Researcher: A phenylalanine on a loop near the target's N-terminus sits between two of the binder's helices. The target is a DUF4279 domain-containing protein from Burkholderiaceae, and the binder is an 83-residue minibinder.

Target: MMNFMPGCIFCGSGADFDVDGFLASSPWSGIADIFRRGPTGNAYRPIRESSSLQIAVSPIDEHLLEPQTDATLSFLRSYEAEVRRLVRFPGVDAVEFRMGLFWLPDTAIYPISLTPSFLKAVGDVGATVDIYVYASDGVN

Starting binder: MTLRELLERGLDSMRELVEILREAGDDDAADAAQEIVDRLEEALDYGDLDEAWDISGRAKLFAIELARHPGASGQEVLRRVMR

The predicted pose of the binder on its target:
Amino acid sequence: MMNFMPGCIFCGSGADFDVDGFLASSPWSGIADIFRRGPTGNAYRPIRESSSLQIAVSPIDEHLLEPQTDATLSFLRSYEAEVRRLVRFPGVDAVEFRMGLFWLPDTAIYPISLTPSFLKAVGDVGATVDIYVYASDGVN
Amino acid sequence: MTLRELLERGLDSMRELVEILREAGDDDAADAAQEIVDRLEEALDYGDLDEAWDISGRAKLFAIELARHPGASGQEVLRRVMR
């Protein structure tokens, strides 16, 4: 089975975010990818404008909405206190769950429905949900 | 498993897709898939996981579109990629 992308990721970021300080006492230190503001030493991205941490929430190629929202709820059940600590941490500008969805050309409408419990859970901790829809146009 | 590790598995899937398309004789599709592989490799080498995640989403879309037009190569894509 080929897998092309993780479905849902969790990101915390900020221009003045001390990501190393946050992770020093965090259960995420072994699973988060870390990015630090400043020079990178490469020509592709010579300067990062902010520091961030990123965690894969959906483990494998989850492109459907419900598995991604279920994974998000499971993540929040496991780490609500840590997510709240991140949201309140000095220098953090954004805390978000990013989800990828695929709109195939066999429908004119692509409905996205979020349950009240999902909206409440994410809203209560102060995180956003960013939905990226990859839309087929039949050419690309 | 870290996000980087998951994205590297996606890169391996795209490399396999290129091989499948070459074996089926669909060199135009294989060239397009190889371009995606090259961009994903570059993003991962630079540590730009936001870009790598976006490229991986576009790779998934590419594979889905390929499977929707099943010539000989599309049938093989369906067997190996979709399902």

Modeller: All structures and binding outcomes here are computed predictions, not measurements. That phenylalanine is target F4. Each mutant is compared with the template, meaning the best design so far.

Researcher: Does the binder edit L61K favour or disfavour binding?

Modeller: It strongly disfavours predicted binding. L61, on helix 3, rests against target F102, Y134, A135 and S136, and with lysine the binder has no reliable placement. A long, charged side chain probably fits poorly where the compact, nonpolar leucine sits.

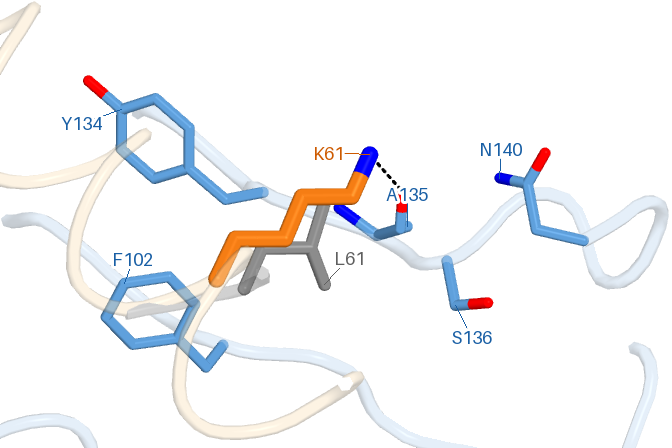
L61K near target F102, Y134 and A135, with the old side chain gray, the new one orange and target residues blue. In every panel, a dashed line is a polar contact in that particular model; some don't hold up in repeat predictions, and the text doesn't count them.

Researcher: Can the mutant with S13V and K60N out-bind the template?

Modeller: No, it is predicted to fall short. On helix 1, valine cannot make S13's hydrogen bond to the backbone of target N3. On helix 3, N60 gives up a salt bridge with target D61 and bonds to the backbone of target F4, while binder S56 loses its bond there. Either edit could be responsible.

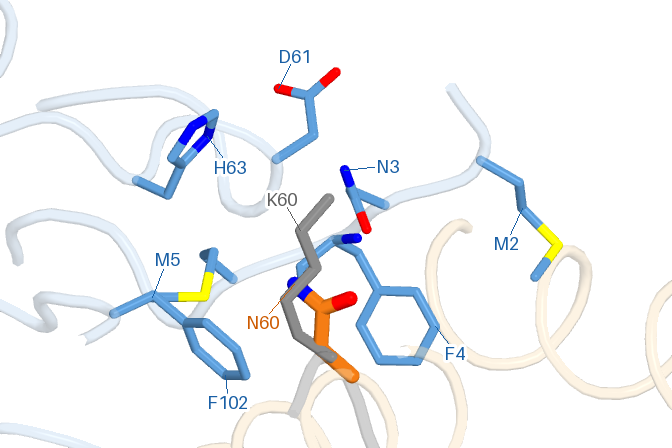
K60N with target N3, F4, M5, D61 and F102.

Researcher: Does W53F make this a better binder?

Modeller: No, a worse one in the prediction. W53, on helix 3, lies among target M5, P6, I9, R98, M99, G100 and Y132, and hydrogen-bonds to the P6 backbone. Phenylalanine lacks the ring NH for that bond and no longer reaches M99, G100 or Y132, so it probably underfills the pocket.

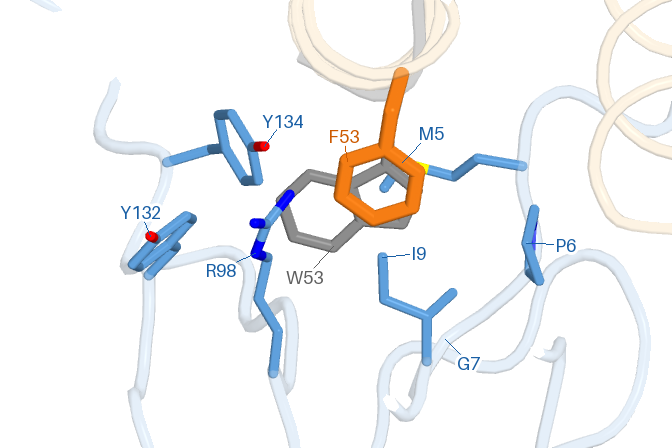
W53F with target M5, P6, I9, R98 and Y132.

Researcher: How do L49Y, G57A, K60L and L61R together affect binding?

Modeller: They heavily disfavour modelled binding. In the template, L49 touches target D33 and F35, G57 grazes target M5, F102 and Y134, and K60 pairs with target D61. The mutant has no dependable pose to compare. Arginine at 61 may repeat lysine's problem, but no edit is isolated.

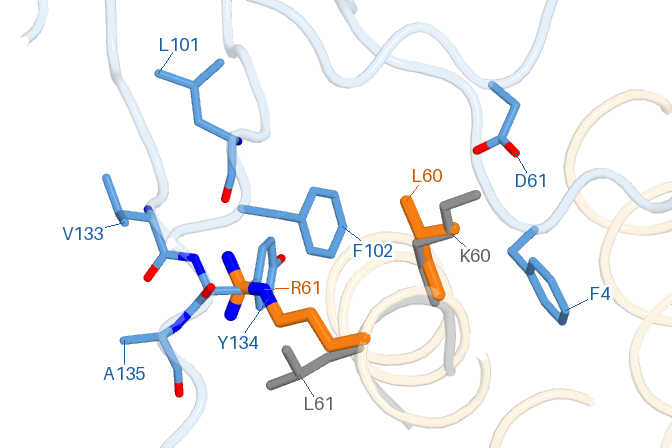
K60L and L61R laid onto the template's pose, with target F4, D61, F102 and Y134.

Researcher: Can the K60Q mutant out-bind the template?

Modeller: Yes, it is predicted to, and it becomes the template. Glutamine gives up the salt bridge with target D61, stays against target F4 and F102, and hydrogen-bonds to the target backbone at M2 and F4. A neutral side chain may sit more comfortably by those aromatic rings.

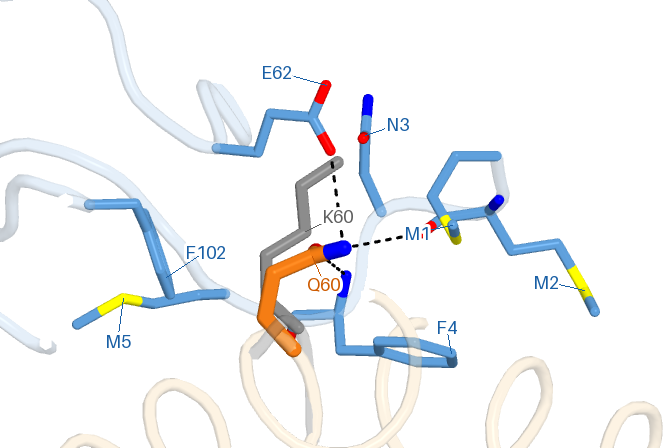
K60Q with target M2, F4 and F102.

Researcher: Do L7F, S56M, G57A and Q60L improve the binder?

Modeller: No, the predicted binder is far worse, with no convincing docked position. In the template, L7 meets target P6 and S56 meets target M5, so larger residues might crowd that loop. Leucine also cannot make Q60's side-chain hydrogen bonds. These effects cannot be separated.

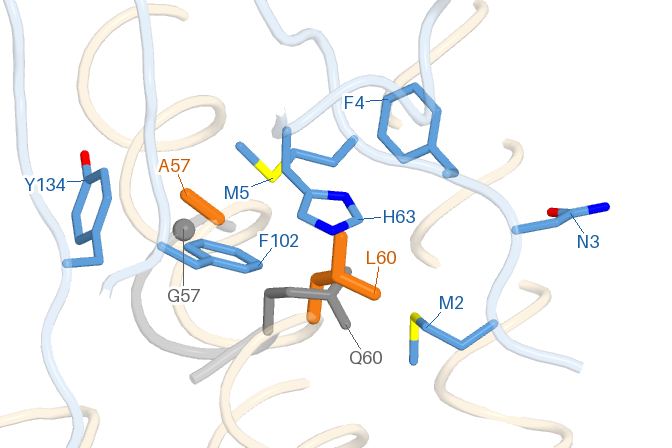
Q60L and G57A with target F4, M5, F102 and Y134.

Researcher: Do G47N and A67E favour or disfavour binding?

Modeller: They favour predicted binding, and both join the template. N47, in the loop before helix 3, keeps glycine's backbone hydrogen bond to target R48. A67 on helix 3 has no steady contact, and E67 only brushes target M1. The contacts do not explain the gain.

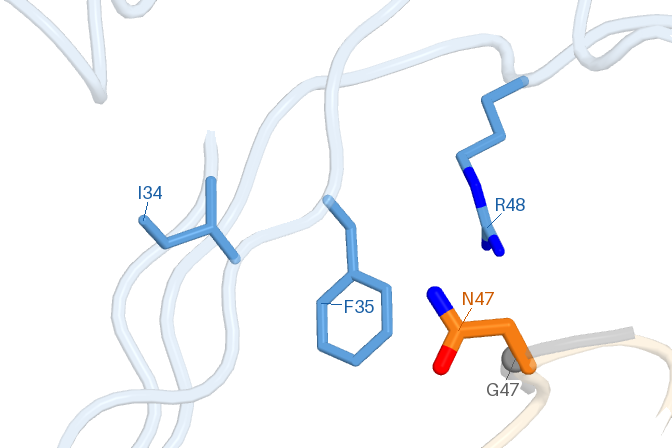
G47N with target I34, F35 and R48.

Researcher: Can a mutant carrying G57D and R58H beat the template?

Modeller: No, it falls far short in the prediction and finds no reliable binding position. Aspartate adds bulk and charge where G57 lies near target M5, F102 and Y134, while histidine replaces an arginine resting on Y134. Either could unseat helix 3.

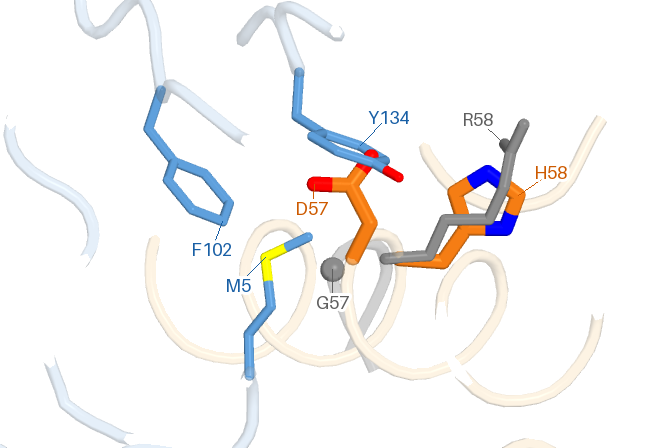
G57D and R58H laid onto the template's pose, with target M5, F102 and Y134.

Researcher: Do L17F, Y46H, Q60I and I64M make a better binder?

Modeller: Yes, they are predicted to, and all are carried forward. I60 trades glutamine's hydrogen bonds for nonpolar contact with target M5, alongside F4 and F102. M64 keeps target F102 and L104 and adds H63. F17 on helix 1 still meets target M2 and F4, and H46 on helix 2 still meets target N42 and Y44. Better hydrophobic packing is a plausible cause, though no single edit can claim it.

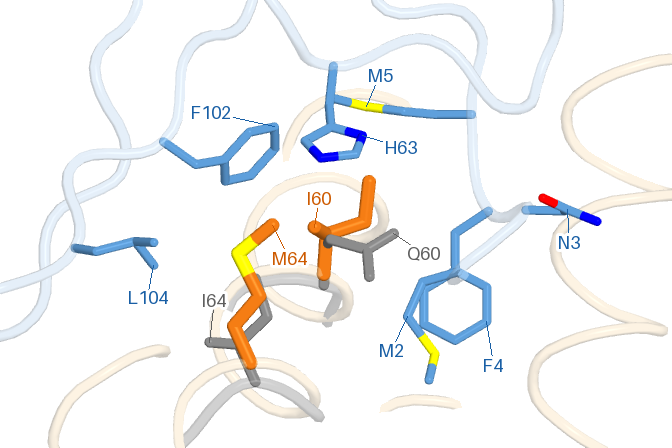
Q60I and I64M with target F4, M5, H63, F102 and L104.

Researcher: Do R9K, L49M, S56Y and R83W help or hinder binding?

Modeller: They greatly hinder computed binding, leaving the binder's placement uncertain. Little S56 sits against target F4 and M5, where tyrosine may not fit, and tryptophan cannot keep R83's salt bridge with target D137. L49's packing against target D33 and F35 could suffer too, whereas R9 has little contact to lose.

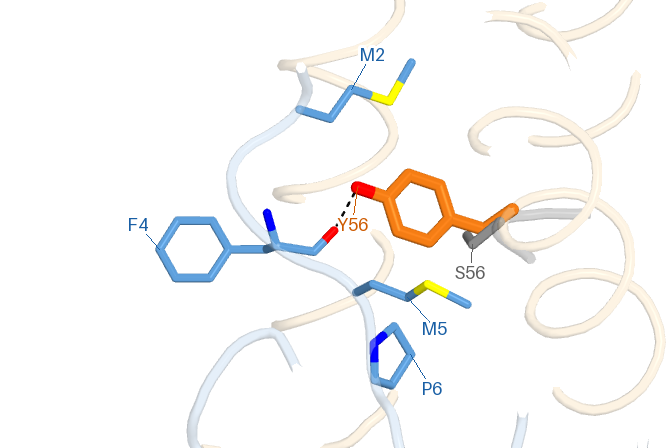
S56Y with target F4, M5 and P6.

Researcher: Can the L61Y mutant out-bind the template?

Modeller: No, it is expected to fall far short. L61 touches target Y134 and A135. Tyrosine adds target F102, L104 and S136 and bonds to the backbone of A135 and S136, while binder E65 loses its hydrogen bond to S136. The contacts alone do not explain so large a drop, though the bulky ring may disturb a fit that suits leucine.

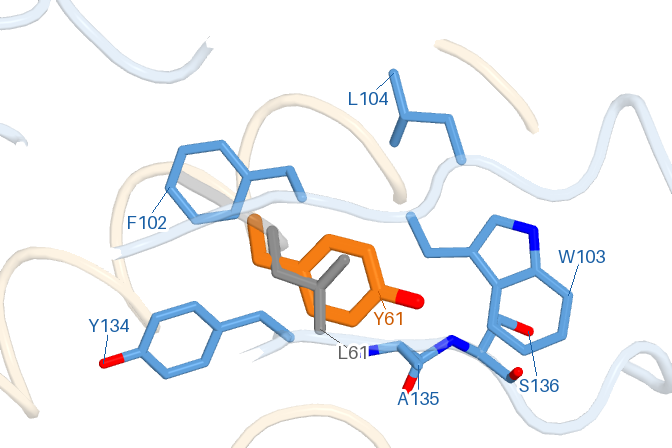
L61Y with target F102, L104, Y134, A135 and S136.

Researcher: Is the binder better with A43V, W53L, S56P and I60L?

Modeller: No, it is modelled as far worse, without a trustworthy pose. Leucine lacks W53's reach and its bond to target P6, and proline at 56 may distort helix 3 beside target F4 and M5. I60L reshapes a contact with that same loop, while A43 only skims target Y44. The blame cannot be apportioned.

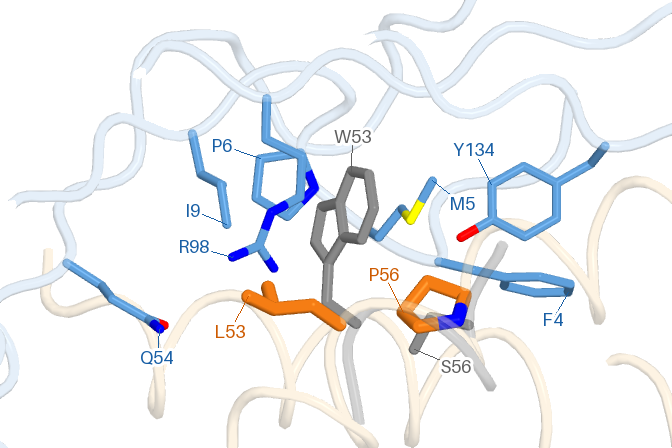
W53L and S56P laid onto the template's pose, with target F4, M5, P6, I9 and R98.

Researcher: Do L6A, D50E, G57A and I60K favour or disfavour binding?

Modeller: They disfavour predicted binding. K60 regains the salt bridge with target D61 but loses target M5. A6 still touches target P6, E50 keeps aspartate's links to target Q54 and R98, and A57 now presses on target F102 and Y134. A cost from lysine would agree with K60Q, although the other edits may contribute.

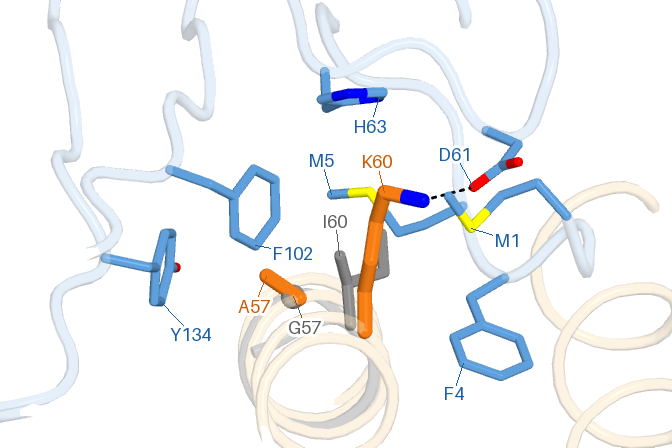
I60K and G57A with target F4, M5, D61, F102 and Y134.

Researcher: Can the E51A mutant outdo the template?

Modeller: No, the prediction is about a tie, so the template stays. Glutamate and alanine at this helix 3 position both just graze target Y44, suggesting that the charge contributes little.

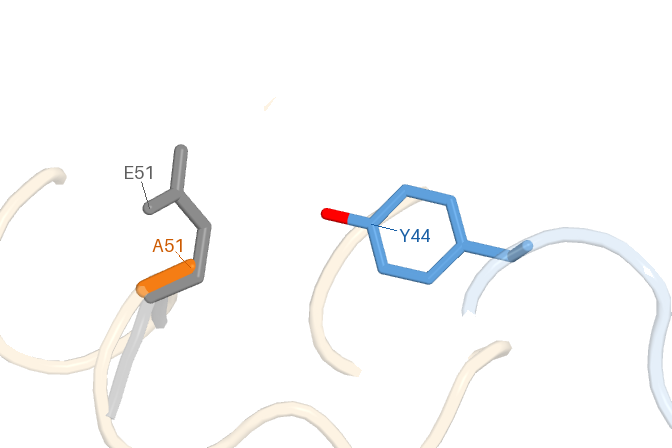
E51A with target Y44.

Researcher: Do L3A and L61Y make a better binder?

Modeller: No, a much worse one by prediction, with no clear docking arrangement. L3, on helix 1, nestles against target P6, I9 and Q54, and alanine would probably leave a gap. But L61Y is already very costly alone, so the effect of L3A remains unknown.

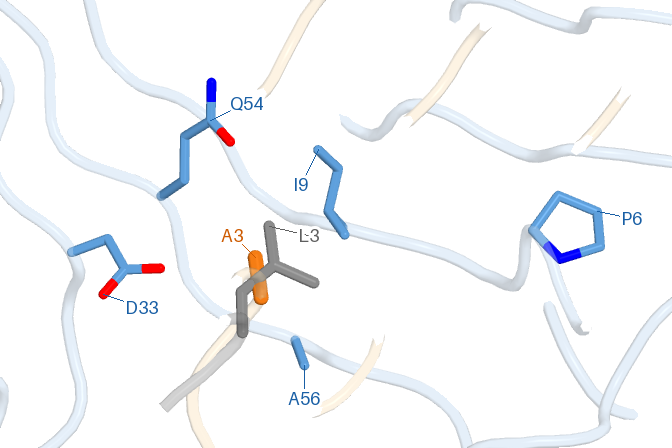
L3A with target P6, I9, D33 and Q54.

Researcher: What do N47W and R68K do to binding?

Modeller: They disfavour modelled binding. W47 leans on target Y44 and R45 but loses the backbone hydrogen bond to target R48. On helix 3, R68 lies against target L104 and forms a salt bridge with target D106, both of which K68 scarcely reaches. Either loss could account for the decline.

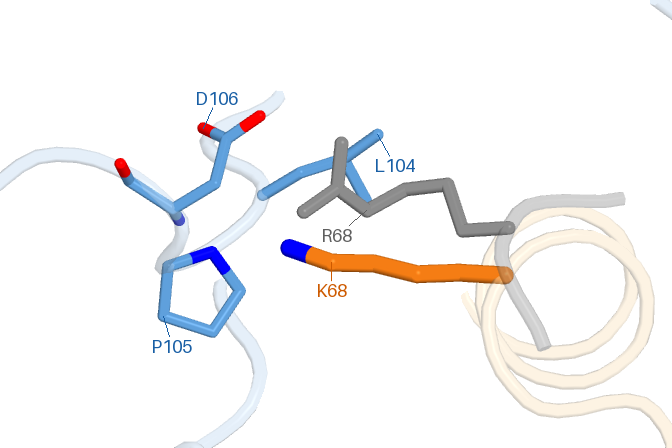
R68K with target L104, P105 and D106.

Researcher: Which design is best overall?

Modeller: The one carrying L17F, Y46H, G47N, K60I, I64M and A67E relative to the start. It is predicted to bind far better than the starting design, with a confidently modelled interface.

Final binder: MTLRELLERGLDSMREFVEILREAGDDDAADAAQEIVDRLEEALDHNDLDEAWDISGRAILFAMELERHPGASGQEVLRRVMR

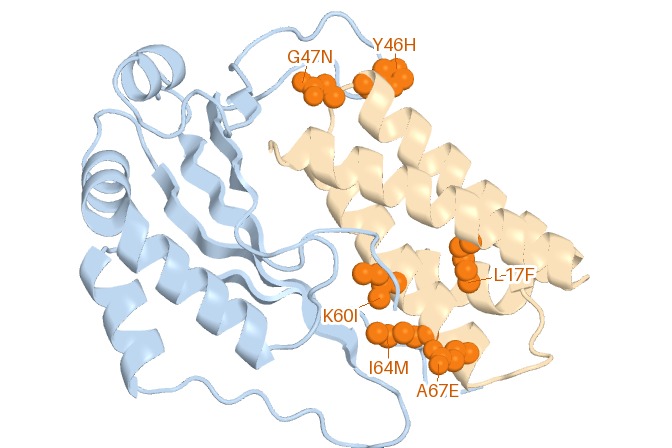
The final complex, with the target pale blue, the binder pale orange and side chains that differ from the start as orange spheres.

Researcher: What does this target want from a binder?

Modeller: The predictions favour a largely nonpolar face on helix 3, set against target F4, M5, F102 and Y134. Single edits support tryptophan at binder position 53, leucine over lysine or tyrosine at 61, and neutral glutamine over lysine at 60. The best design uses I60, M64 and F17, though their support comes only from a group of edits, and every mutant with L60 fares badly.

Around that core, the best design keeps polar links from binder D50 to target Q54 and R98, binder E65 to target S136, binder R68 to target D106, and the binder backbone at 47 to target R48. The predictions also lean toward keeping the binder's S56 and G57, again from combined edits only. They argue for avoiding bulk, charge or proline at these tight spots, a smaller residue at 53, and a charged or large aromatic side chain at 61, even when it adds contacts.